User: Which surface of the bacterial antirestriction protein ArdA does this 63-residue minibinder cover?

Target: MPRSLKDDVISTAESFAANFADRGNFDFSVESLRPLDDLLDEISDFVTDDEHLDSVCSMAGCYIFEVARRNYGGEYYWAAEKEQPVLITGEPAFSISIFAFDKVRGRLANGSEDDIPFYFEGYVQAVEEGKKTGYNATIV

Starting binder: MTLKHKKIPPKRPPYPRRSFEDLSEEERREILDRARRVLREAGVGWEGTPEHLENPDEIELIE

Expert: It covers a broad, largely acidic surface. The binder's helix lies across the target's helices, its loops reach charged and aromatic patches, and its strands meet the target's strands. All structures and binding effects here are computed, and however reasonable they look, none is measured. Each trial is compared with the baseline, the best design so far.

User: What does A35->Q in the binder do to the strength of the complex?

Expert: It is predicted to weaken it, so the starting design remains the baseline. A35, on the binder's helix, nestles against target S55, V56 and M59. Glutamine may be too long and polar for that space, but the variant cannot be placed reliably enough to tell.

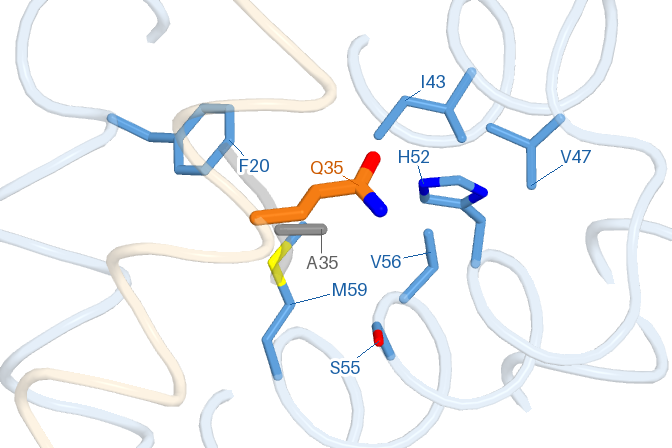
Binder edit A35->Q, with the old side chain gray, the new one orange, and target residues including S55, V56 and M59 blue. In every panel, a dashed line is a polar contact in that particular model; the text goes by what most predictions agree on, which may be fewer bonds.

User: How would L3->M change the binder's engagement with the target?

Expert: It weakens predicted engagement and is dropped. L3, in the binder's first strand, only grazes target N136, A137 and T138. The methionine variant has no dependable modelled arrangement, so the contacts leave this loss unexplained.

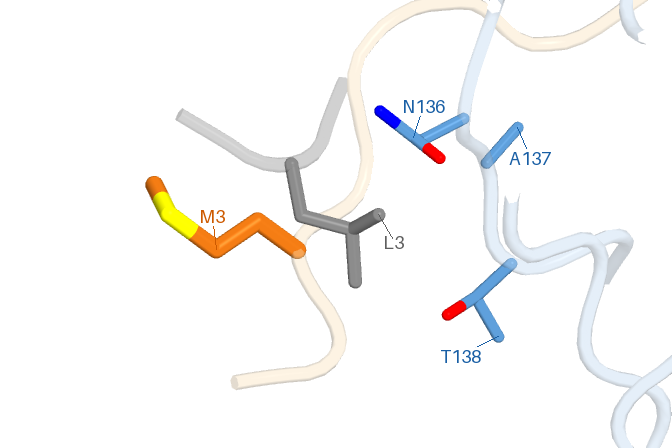
Binder edit L3->M beside target N136, A137 and T138.

User: Tell me whether P9->R leaves binding better or worse than the baseline.

Expert: Better, by prediction, and R9 is carried forward. In the binder's first strand, proline rests on target F118. Arginine instead lies against target V140 and forms salt bridges with E113 and D114, which plausibly outweigh the nearby positive charge of target K103. Other contacts shift too: binder H5 gains a hydrogen bond to target S97, while binder R12 loses its salt bridge with target D115.

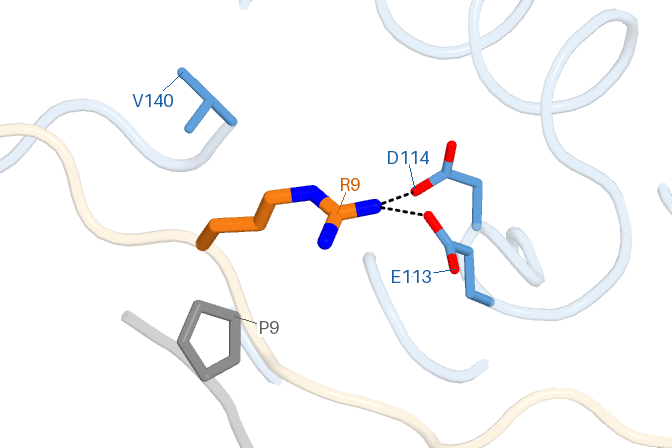
Binder edit P9->R near target E113, D114 and V140, with the old binder laid onto the new pose.

User: Are V38->K and E47->F together likely to harm binding?

Expert: Yes, the predicted harm is large, and neither is kept. V38 on the binder's helix sits among target S15, F16, N19, F20 and M59, whereas binder loop residue E47 merely brushes target D54. Forcing a charge into valine's largely hydrophobic site is a likely cause, but the edits are not separated and the new contacts are uncertain.

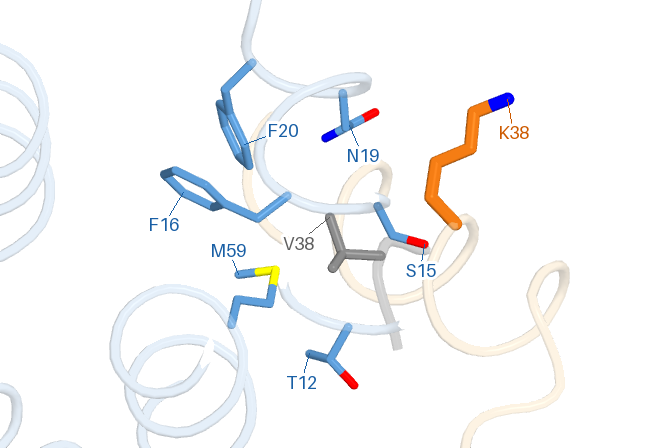
Binder edit V38->K among target S15, F16, N19, F20 and M59.

User: Does the variant with P10->W and E51->K retain, exceed or fall short of the baseline's binding?

Expert: It is predicted to exceed it, so both edits join the baseline. Binder loop residue P10 touches target F118, Y119, G122 and I139. Tryptophan trades I139 for Q125 and adds hydrogen bonds with the target backbone at F118 and V140. Binder position 51, also in a loop, has no lasting contact either way. The broad ring on an aromatic patch seems the likelier contributor, though lysine could also suit this acidic target.

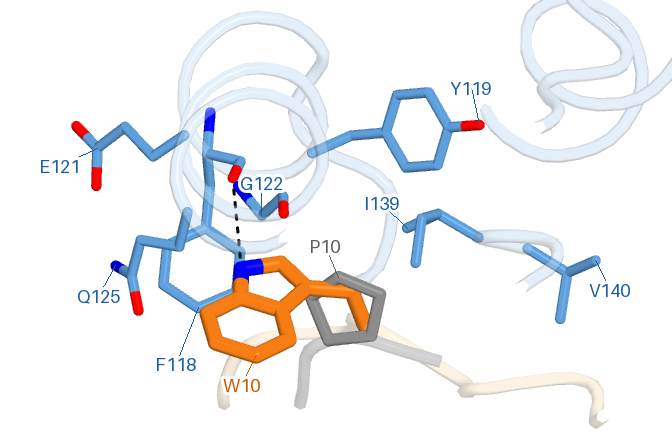
Binder edit P10->W with target F118, Y119, G122, Q125 and V140.

User: What does Y15->L do to the strength of the complex?

Expert: It weakens the modelled complex, so tyrosine stays. In the binder's loop, Y15 leans on target S112 and D115 and hydrogen-bonds to D115. Leucine keeps only the backbone hydrogen bond to S112, suggesting that this polar patch rewards tyrosine's reach and hydroxyl group.

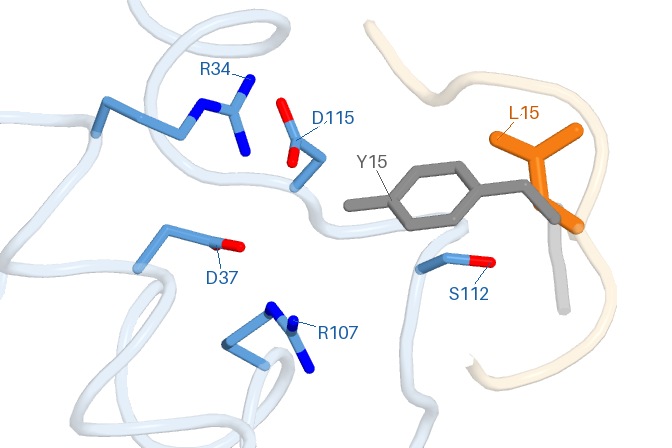
Binder edit Y15->L near target R107, S112 and D115.

User: How would A42->I change engagement?

Expert: It leaves predicted engagement about the same and is not adopted. On the binder's helix, A42 touches target S11 and T12, and its backbone bonds to target R3. Isoleucine meets T12 and S15 instead. Along the helix, contacts are both gained and lost, and they may cancel out.

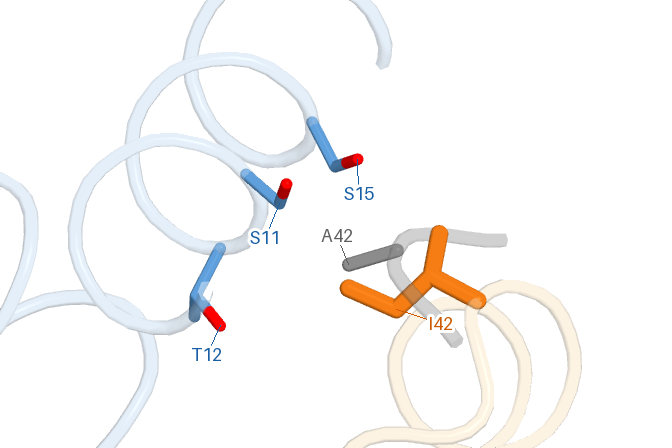
Binder edit A42->I beside target S11, T12 and S15.

User: Do R17->N and R28->M leave binding better or worse?

Expert: Worse, as computed, so the baseline stands. Binder loop residue R17 forms salt bridges with target D41 and D45, while the shorter, neutral asparagine hardly reaches the target. On the binder's helix, methionine preserves R28's contact with target F46 and adds I43. Lost charge pairing is the likelier explanation, although neither edit is tested alone.

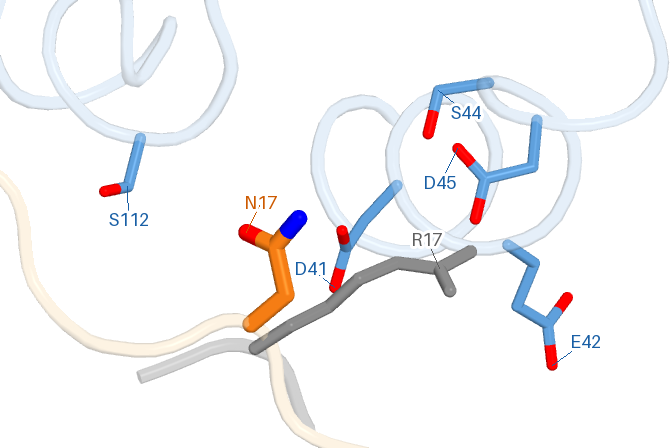
Binder edit R17->N near target D41, E42, D45 and S112.

User: Is D57->V likely to be harmful to binding?

Expert: No, it is predicted to be beneficial, and V57 enters the baseline. In the binder's second strand, both residues pair with the backbone of target W78, but valine also packs against target Y77. A nonpolar, strand-favoring side chain probably suits that aromatic neighbor better than aspartate. Meanwhile, binder I59 moves from target Y77 to F99, and binder K6 gains backbone pairing with target N136.

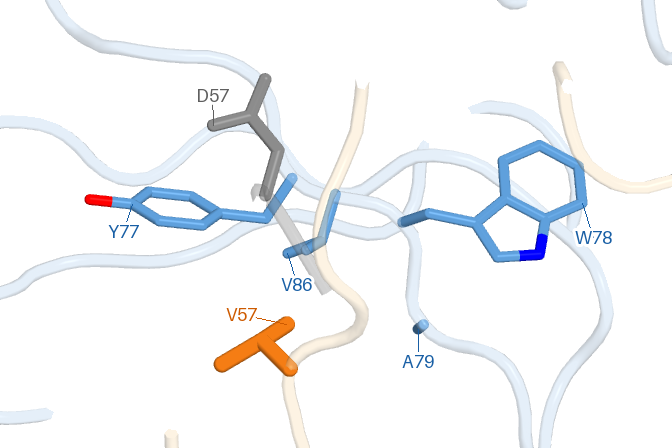
Binder edit D57->V near target Y77, W78, A79 and V86, with the old binder laid onto the new pose.

User: Does T49->M retain, exceed or fall short of the baseline's binding?

Expert: It is expected to retain it, and the baseline is unchanged. Binder loop residue T49 only skims target W78, and methionine finds no stable contact, so there seems little to gain or lose.

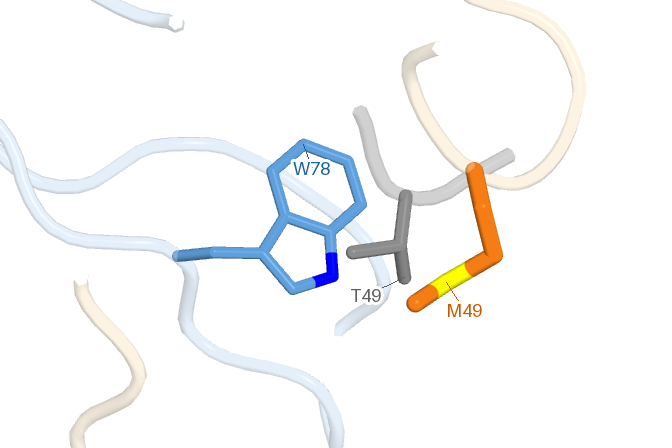
Binder edit T49->M near target W78.

User: What do I8->F and R17->Y do to the strength of the complex?

Expert: They greatly weaken it in the prediction, and both are discarded. In the binder's first strand, phenylalanine keeps I8's backbone pairing with target T138 and V140 and its packing against I139. Tyrosine at binder position 17 gives up the salt bridges to target D41 and D45, and binder Y15 loses hold of target D115. This again suggests that R17 matters, though a cost from F8 cannot be excluded.

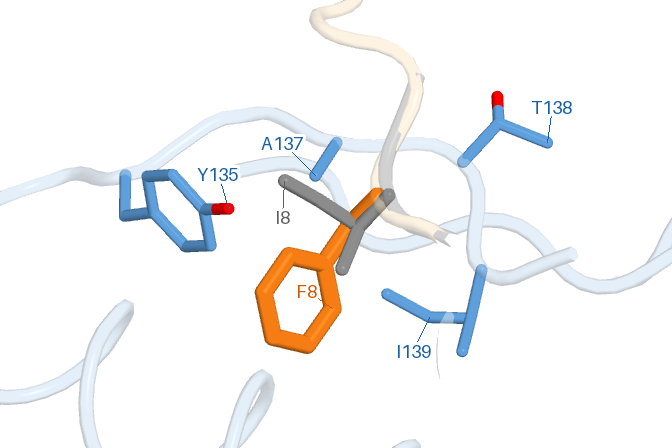
Binder edit I8->F beside target Y135, A137, T138 and I139.

User: How would E54->V change engagement?

Expert: Modelled engagement is essentially unchanged, so E54 stays. This binder loop residue exchanges a hydrogen bond to the backbone of target L5 for packing against target W78, apparently an even trade.

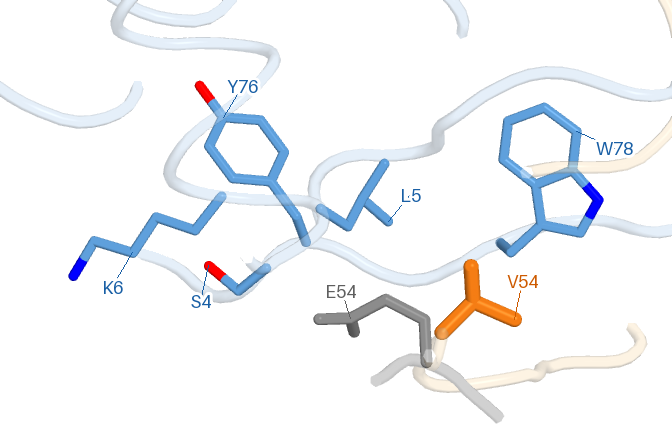
Binder edit E54->V near target S4, L5 and W78.

User: Tell me whether G48->M leaves binding better or worse.

Expert: Neither; predicted binding looks about equal, and glycine remains. G48, in a binder loop, scarcely meets target W78. Methionine does lie against that ring, but the added contact brings no evident benefit.

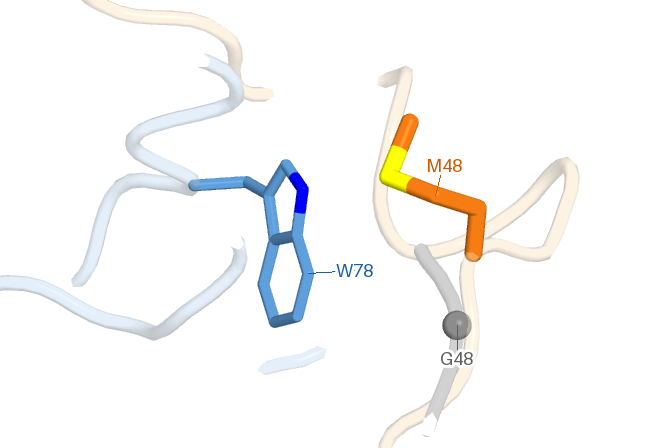
Binder edit G48->M beside target W78.

User: Are R36->E and E54->D likely to be harmful?

Expert: No, they are predicted to be neutral together, and neither is carried forward. On the binder's helix, glutamate replaces R36's salt bridge to target E51 with a like-charge approach, yet still touches and hydrogen-bonds to target H52. Binder D54 loses the bond to target L5. The contacts alone would suggest a loss, so these particular interactions may contribute little.

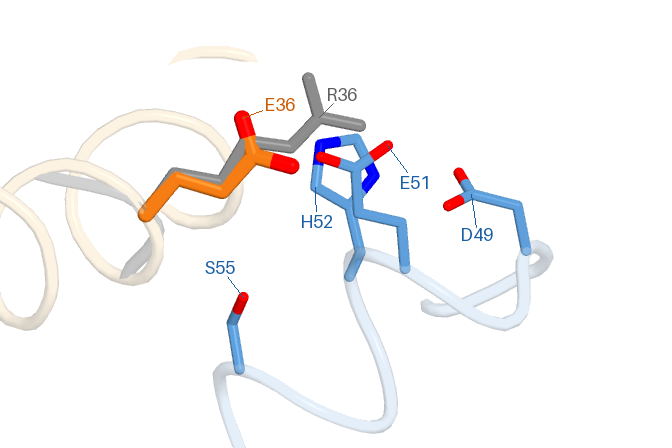
Binder edit R36->E near target D49, E51, H52 and S55.

User: Does K6->V retain, exceed or fall short of the baseline's binding?

Expert: It falls far short in the prediction, so lysine stays. Both residues pair the binder's first strand with the backbone of target N136 and T138, and valine even adds packing against A137. Binder M1 and R18 lose packing against target Y77 and D38, respectively, but these changes do not clearly explain so large a drop.

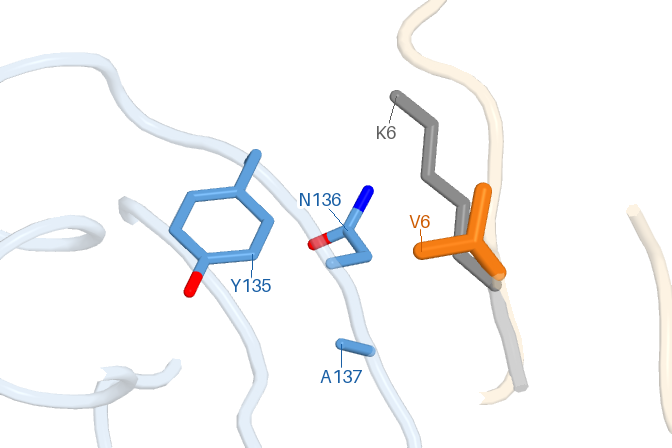
Binder edit K6->V beside target Y135, N136 and A137.

User: What do Y15->H and L39->K do to the strength of the complex?

Expert: They are predicted to weaken it and are set aside. Histidine in the binder's loop holds on to target S112 but loses D115, as leucine does. On the binder's helix, lysine gives up most of L39's contact with target S55. Either edit could be responsible.

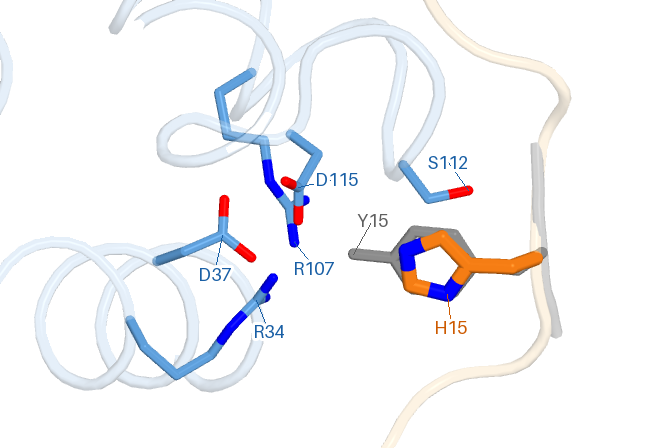
Binder edit Y15->H near target R107, S112 and D115.

User: Which design comes out best overall?

Expert: The one carrying P9->R, P10->W, E51->K and D57->V. Its predicted binding is far better than the starting design's, and its interface is modelled with confidence.

Final binder: MTLKHKKIRWKRPPYPRRSFEDLSEEERREILDRARRVLREAGVGWEGTPKHLENPVEIELIE

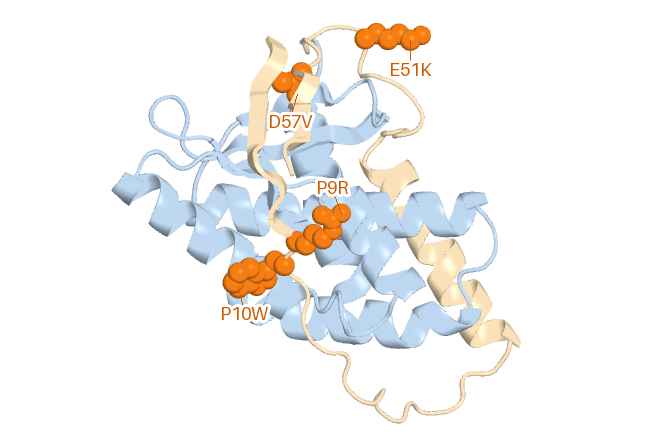
The whole final complex, with the target pale blue, the binder pale orange, and side chains that differ from the start as orange spheres.

User: What does this target want from a binder?

Expert: The predictions favor a large aromatic at binder position 10 against target F118 and Y119, tested only alongside K51, and a compact hydrophobic residue at 57 against target Y77. They also favor positive side chains near the acidic patches: binder R17 at target D41 and D45, and binder R9 near target E113 and D114, although binder K11 holds those salt bridges in the final model. Tyrosine is preferred at binder position 15, where it reaches target D115.

On the binder's helix, small nonpolar A35 and V38 fit against target M59. Binder W46 is surrounded by target residues including L5, W78 and F101, though no trial tests it.

The predictions argue against longer polar or charged residues at binder positions 35 and 38, and against replacing R17, with the evidence for 38 and 17 coming from paired edits. They also favor keeping L3 and K6, for unclear reasons. The edits tried at binder positions 36, 42, 48, 49 and 54 change little, so an extra contact alone does not ensure better predicted binding.